Student: The site on this bacterial DUF2007 domain-containing protein is largely helical, with greasy side chains set among polar and charged ones. How can a nanobody cover the first kind while accommodating the others?

The target is: MSSSEKMVEVYRASGEMQARVIQGLLESYGIPCLLKSDAASSVHAFTVDGMGEVRVMVWESMLDEAEKLIQGKDNG

The starting nanobody is: QVQLQESGGGLVQAGGSLRLSCAASGNTSGINIMGWYRQAPGKEREFVAGIIRTVTAYADSVKGRFTISRDNAKNTVYLQMNSLKPEDTAVYYCAALNLRRNLYYWGQGTQVTVSS

Structure prediction before any mutation:
Amino acid sequence: MSSSEKMVEVYRASGEMQARVIQGLLESYGIPCLLKSDAASSVHAFTVDGMGEVRVMVWESMLDEAEKLIQGKDNG
Amino acid sequence: QVQLQESGGGLVQAGGSLRLSCAASGNTSGINIMGWYRQAPGKEREFVAGIIRTVTAYADSVKGRFTISRDNAKNTVYLQMNSLKPEDTAVYYCAALNLRRNLYYWGQGTQVTVSS
């Protein structure tokens, strides 16, 4: 076991919907994650591209697995 | 180009139910997330519910009353809204997202009005 591992950003979500479902997805596969919000982005979230940035953070050792889950593997 | 078409909005008494639908058409390959936001007069647009594959998420204010579901064969997402309250009155917008490109697509919105 390792106690010195760092958390890294796997995805930068541009709104609450995106952040919440990605967190749920990762956790359903046993990948712990933290959501770190950028407070400056929450005031004007009505553009097409979303204004609320939320950083999804995972342990570095799980980054590759998390990226694959987010980017396209619906059943795997 | 993806187009989103909402339907199912309307006027309902408090305590009632509505079911919203949002059908995606066009180049829908690569759409990962679909869901709903809403905006009441004088307020910011707020998250309501979202779905990726079978994983769902809800705003605290609607949890237990609203249910999101998705029919992948039809590229359609649904929002079942039960136990409606006047505070749920808003324009409800469907949103779809391509995670790889971080591109949002929005519908034109459908009005939900809950009378007391």
């Amino acid at each position: 076991m390792s106690s010195s591992e760092k958390m890294v950003e796997v995805y930068r979500a541009s709104g609450e919907m995106q952040a919440r479902v990605i967190q749920g997805l990762l956790e359903s596969y046993g990948i712990p994650c933290l959501l770190k919000s950028d407070a400056a982005s929450s005031v004007h979230a009505f553009t097409v591209d979303g204004m609320g940035e939320v950083r999804v953070m995972v342990w570095e050792s799980m980054l590759d697995e998390a990226e694959k889950l987010i980017q396209g593997k619906d059943n795997g | 180009q993806v187009q989103l078409q909402e339907s199912g909005g309307g006027l309902v008494q408090a305590g009632g139910s509505l079911r919203l639908s949002c059908a995606a058409s066009g180049n829908t390959s690569g759409i990962n997330i679909m869901g709903w936001y809403r905006q009441a007069p004088g307020k910011e647009r707020e998250f309501v519910a979202g779905i990726i594959r079978t994983v769902t998420a809800y705003a605290d204010s609607v949890k237990g009353r609203f249910t999101i579901s998705r029919d992948n064969a039809k590229n359609t997402v649904y929002l079942q809204m039960n136990s409606l309250k006047p505070e749920d009155t808003a324009v409800y917008y469907c949103a779809a997202l391509n995670l790889r490109r971080n591109l949002y697509y929005w519908g034109q919105g459908t009005q939900v009005t809950v009378s007391s």

Tutor: In the starting model, binder Ile33, Tyr37 and Phe47 gather around target Met17. CDR2 covers target Val21 and Leu25, while CDR3 meets Tyr11, Ser14 and Gln18. Numbering runs sequentially along each chain, without an antibody scheme. Every structure and outcome here is computed, with no experimental confirmation.

Student: Does the Leu97Ile variant, in CDR3, still hold onto the target as well as before?

Tutor: Yes, and it is predicted to hold even better. Leucine touches target Gln18, whereas isoleucine also reaches Met17, as binder Ala95 now does. Branching nearer the backbone may fit better here, although binder Tyr104 loses its hydrogen bond to Gln18. This becomes the parent sequence.

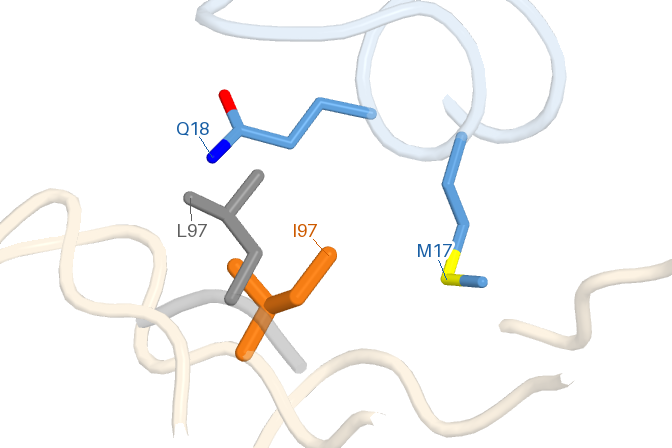
Leu97Ile beside target Met17 and Gln18, with the old side chain gray, the new one orange and target residues blue. In every panel, a dashed line is a polar contact in that particular model; the text goes by what most predictions agree on, which may be fewer bonds.

Student: Give me a call on Gly50Met in CDR2: keep, cut, or indifferent?

Tutor: Cut; predicted binding worsens greatly. Glycine only grazes target Met17 and Val21. Methionine presses against Gln18 and Val21, but the nanobody shifts and its Ile33 loses all three residues. The added bulk probably pries the surfaces apart.

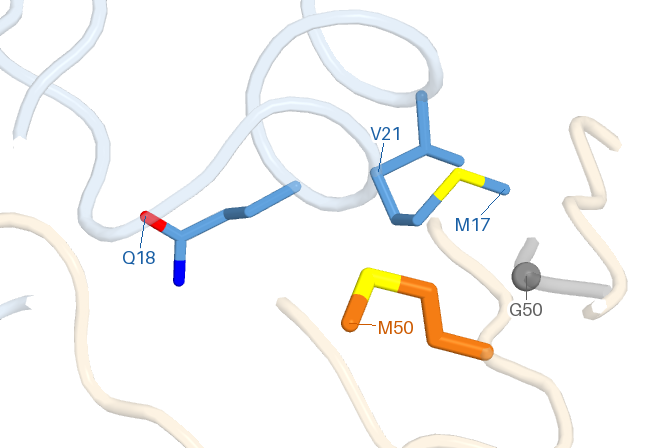
Gly50Met with target Met17, Gln18 and Val21.

Student: Can Ala95His/Tyr104Asp, both in CDR3, out-bind the parent sequence?

Tutor: No, it ties in the prediction and is set aside. Histidine keeps alanine's contact with target Met17, while aspartate gives up tyrosine's hold on Ser14, Gln18 and Met51. Binder Leu99 also loses a hydrogen bond, but new contacts from binder Ile33 and Tyr37 may compensate.

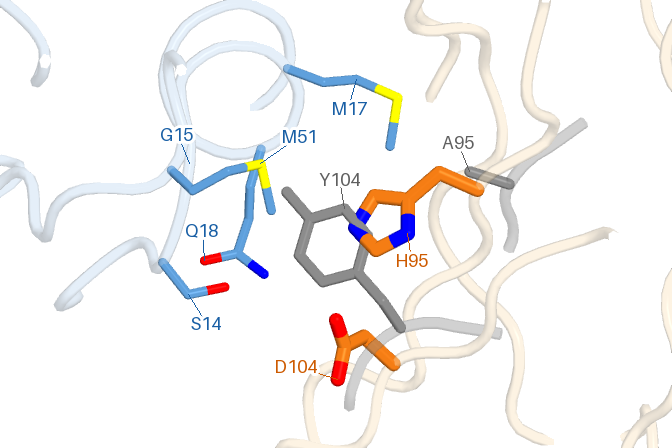
Ala95His/Tyr104Asp with target Ser14, Met17, Gln18 and Met51.

Student: Does Gly35Glu, in CDR1, hold on as well as the parent sequence?

Tutor: No, it is predicted to hold far less well. Glycine lightly brushes target Met17, and the variant has no reliable placement. Plausibly, glutamate forces bulk and charge into a tight, greasy spot.

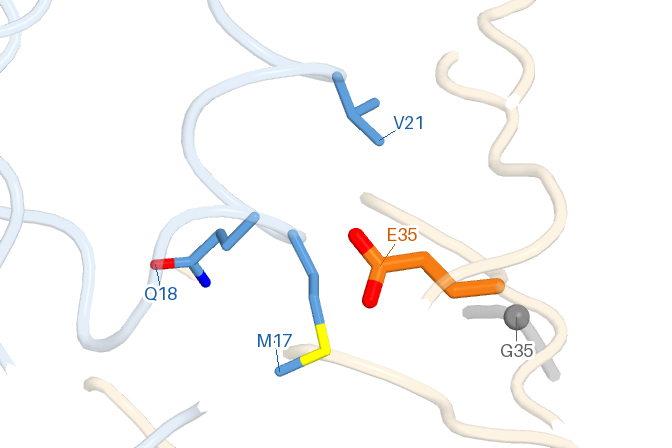
Gly35Glu with target Met17, Gln18 and Val21.

Student: What is the call on Gly35Leu?

Tutor: Cut; modelled binding is far worse, again without a trustworthy arrangement. Since an uncharged side chain also fails beside target Met17, size looks like the shared problem.

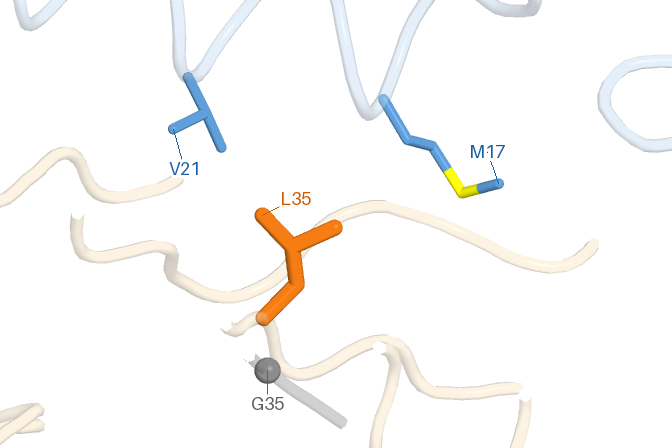
Gly35Leu with target Met17 and Val21.

Student: Can Leu99Val, in CDR3, out-bind the parent sequence?

Tutor: No, the computed result is a tie, so leucine stays. Valine trades target Gln18 and Ile22 for Ile70, but still rests against Tyr11 and hydrogen-bonds to it. That bond uses the binder's backbone, which may explain the tolerance.

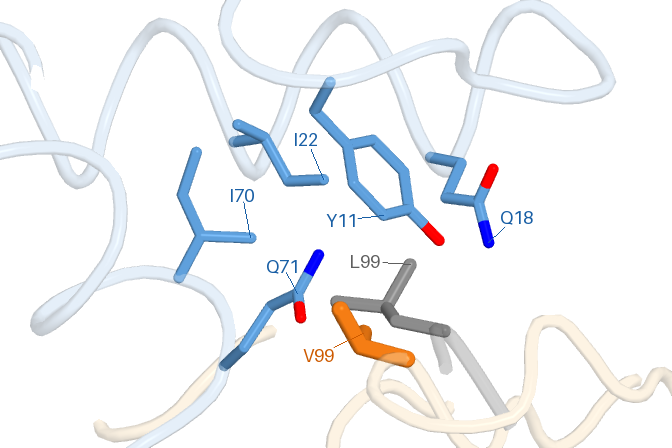
Leu99Val with target Tyr11, Gln18, Ile22 and Ile70.

Student: Does Arg53His, in CDR2, hold on as well as before?

Tutor: Yes, about as well by prediction, though it is not adopted. Arginine hydrogen-bonds to the backbone of target Leu69 and Gly72 and lies against Asp74. Histidine makes no lasting contact, suggesting that those interactions add little.

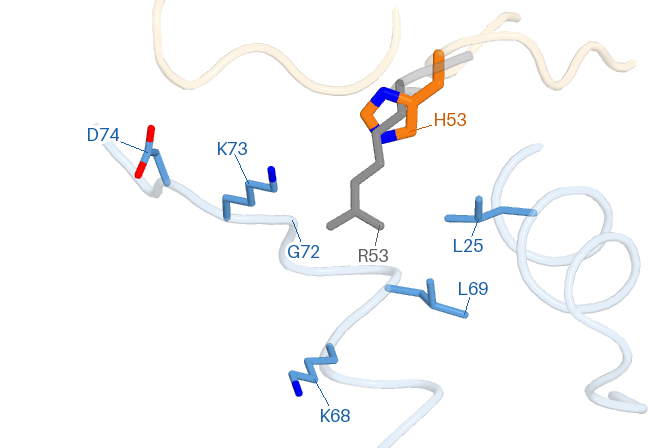
Arg53His with target Leu69, Gly72 and Asp74.

Student: Keep, cut, or indifferent on Gly50Leu?

Tutor: Cut; expected binding drops sharply. No dependable complex emerges, so crowding where glycine skims target Met17 and Val21 is only an inference.

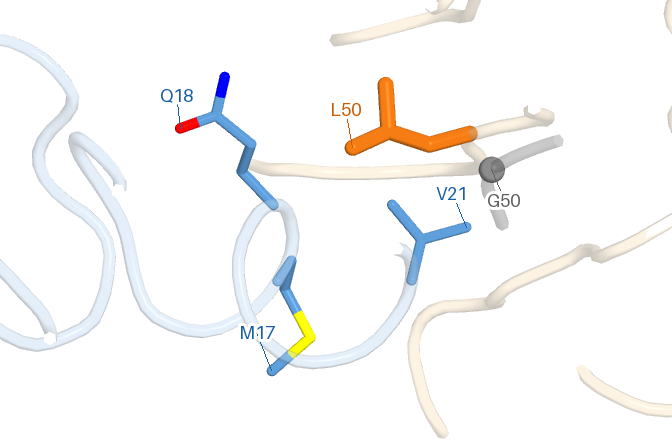
Gly50Leu with target Met17, Gln18 and Val21.

Student: Can Ile33Tyr/Arg53Lys, spanning CDR1 and CDR2, out-bind the parent sequence?

Tutor: No, it is predicted to fall far short, and its docking is uncertain. Ile33 normally sits against target Met17, Gln18 and Val21, where a tyrosine ring may not fit. Since position 53 tolerates histidine, I suspect the tyrosine, but the pair does not isolate it.

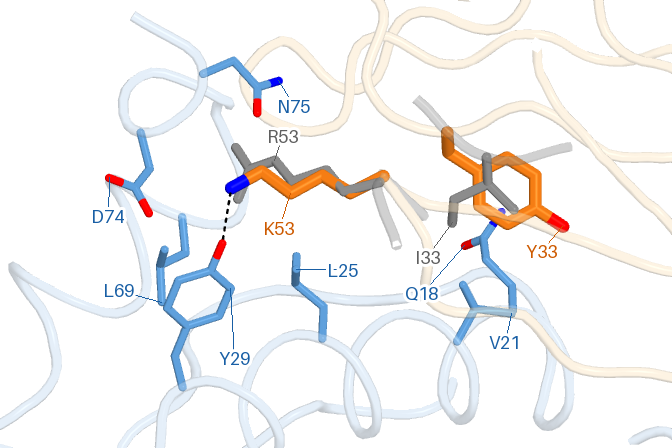
Ile33Tyr/Arg53Lys with target Gln18, Val21, Leu69 and Asp74.

Student: Does Gly50Ile hold on as well as the parent sequence?

Tutor: No, far less well in the model, which cannot place it convincingly. Moving the branch point apparently does not relieve the squeeze near target Met17 and Val21.

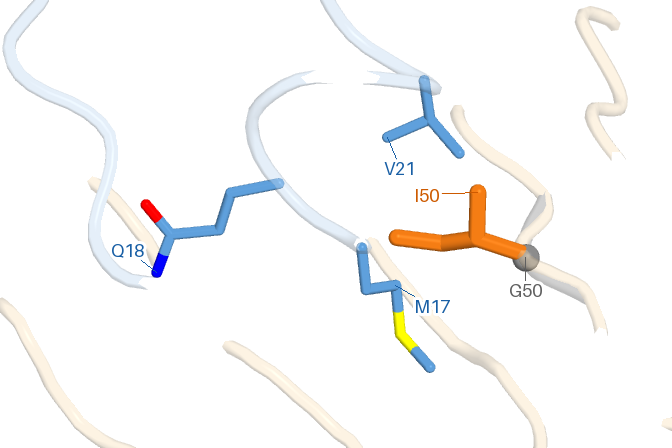
Gly50Ile laid onto the parent sequence's pose, with target Met17, Gln18 and Val21.

Student: Your call on Ile31Tyr/Ala57Leu?

Tutor: Cut; predicted binding is much weaker, with no settled pose. Ile31 in CDR1 has no regular target partner, while Ala57 in CDR2 nestles against target Arg20 and Val21. Leucine may overfill that space, though either swap could be responsible.

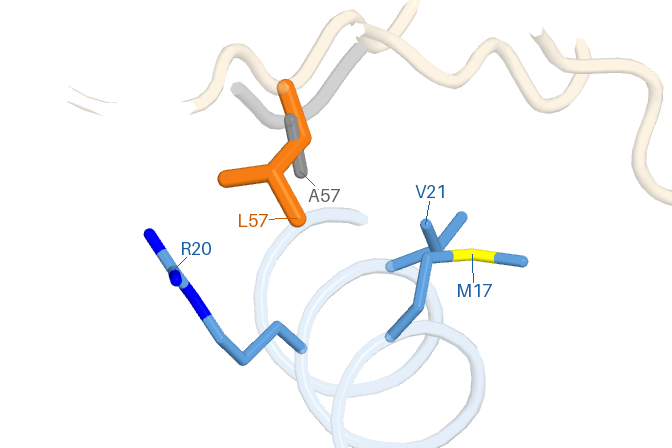
Ala57Leu with target Met17, Arg20 and Val21.

Student: Can Asn32Lys, in CDR1, out-bind the parent sequence?

Tutor: No, it draws level in the prediction and is left behind. Asparagine has no persistent contact, and lysine merely skims target Ile70, Gln71 and Gly72, probably too lightly to matter.

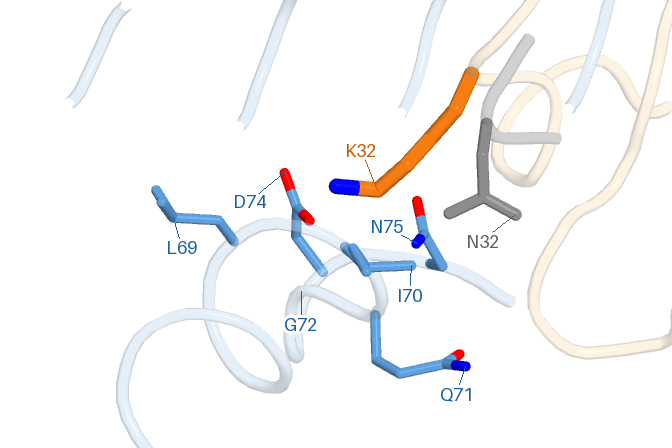
Asn32Lys with target Ile70, Gln71 and Gly72.

Student: Does Asn32Asp/Tyr104Asn hold on as well as before?

Tutor: Yes, and better by prediction, so both swaps enter the parent sequence. Position 32 still has no steady partner. At 104, a ring lying against target Ser14, Gln18 and Met51 gives way to a small amide that hydrogen-bonds to Ser14 and Gln18. That may suit this polar patch, but binder Arg53 and Leu99 lose hydrogen bonds, and neither swap can take the credit alone.

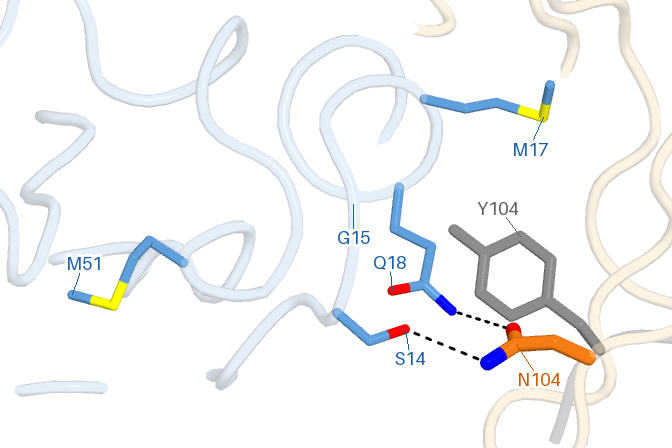
Tyr104Asn with target Ser14, Gln18 and Met51.

Student: Keep, cut, or indifferent on Gly50Ser?

Tutor: Cut; computed binding worsens greatly. Serine sits more firmly against target Met17 and Val21 and hydrogen-bonds to the Met17 backbone, so the contacts do not explain the loss. Perhaps even a small side chain strains a fit that glycine allows.

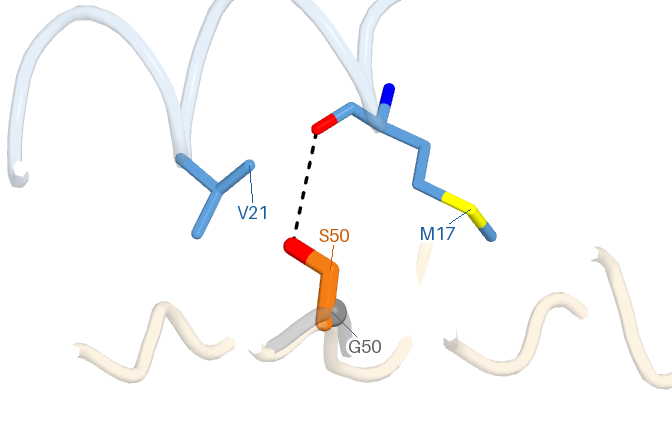
Gly50Ser with target Met17 and Val21.

Student: Can Tyr58Leu, in CDR2, out-bind the parent sequence?

Tutor: No, a tie is predicted, and tyrosine stays. Both residues hydrogen-bond to target Arg20 through their own backbone, so the side chain seems to matter little.

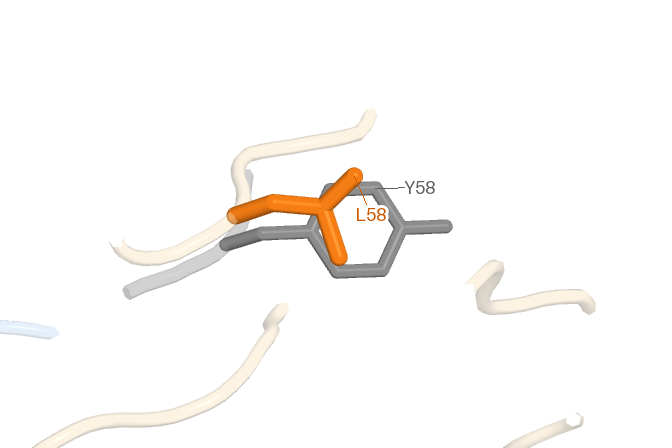
Tyr58Leu, with no target residue near enough to draw.

Student: Does Ile97Ala hold on as well as before?

Tutor: Yes, and its modelled hold is better, making it the parent sequence. Alanine keeps target Gln18 and gives up Met17. Meanwhile, binder Ile33 gains target Ile22, binder Glu44 reaches target Val48, and binder Leu99 regains its backbone bond to Tyr11. Both steps from leucine may ease crowding and let the surrounding residues settle.

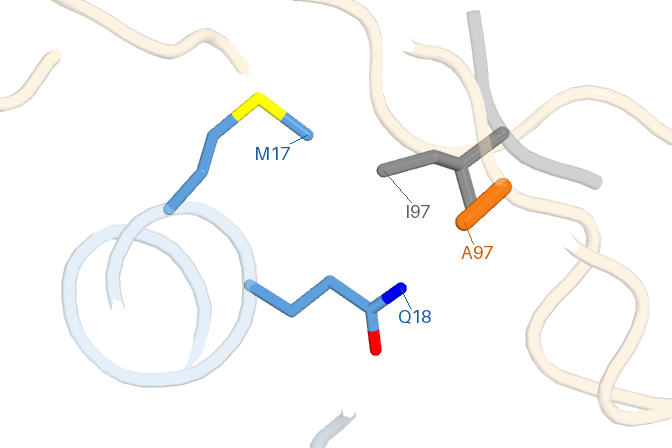
Ile97Ala with target Met17 and Gln18.

Student: And the call on Tyr58Leu in this parent sequence?

Tutor: Indifferent; predicted binding is flat, so tyrosine remains. This time leucine loses the backbone bond to target Arg20, suggesting that the bond is dispensable.

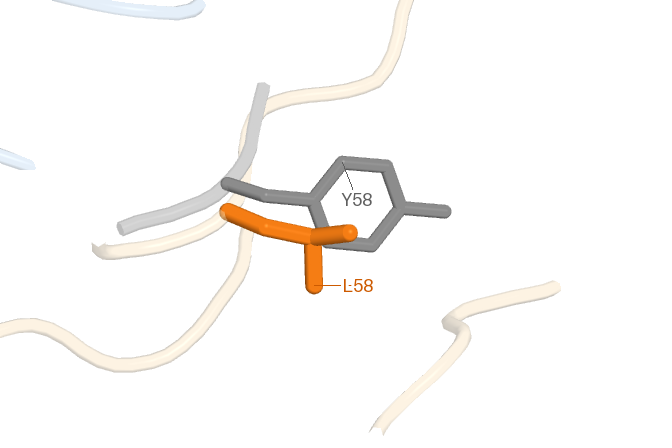
Tyr58Leu, with no target residue close enough to show.

Student: Which design comes out best overall?

Tutor: The one carrying Asn32Asp/Leu97Ala/Tyr104Asn, predicted to bind far better than the start, with a confidently modelled interface.

Its sequence is: QVQLQESGGGLVQAGGSLRLSCAASGNTSGIDIMGWYRQAPGKEREFVAGIIRTVTAYADSVKGRFTISRDNAKNTVYLQMNSLKPEDTAVYYCAAANLRRNLNYWGQGTQVTVSS

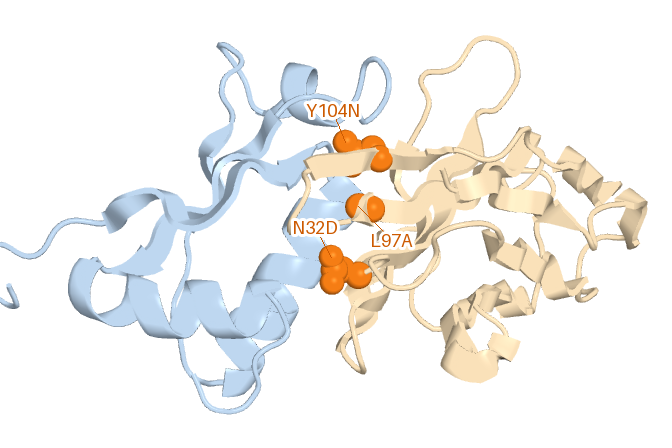
The final complex, with the target pale blue, the binder pale orange and side chains that differ from the start as orange spheres.

Student: So what does this target want from a binder?

Tutor: The predictions favor a close, nonpolar fit around target Met17, Val21 and Leu25. The binder supplies it with aliphatic Ile33, Ile52 and Val55, aromatic Tyr37 and Phe47, and small Ala57. Beside target Gln18, they favor alanine at binder position 97 and hydrogen-bonding asparagine at 104, the latter seen only alongside Asp32. Leucine or valine at 99 serves against target Tyr11, while binder positions 53 and 58 look more forgiving.

Above all, they favor glycine at binder positions 35 and 50, where every replacement tried fares far worse, whether greasy, polar or charged. Extra bulk at 33 and 57 also looks risky, though that evidence comes from paired swaps.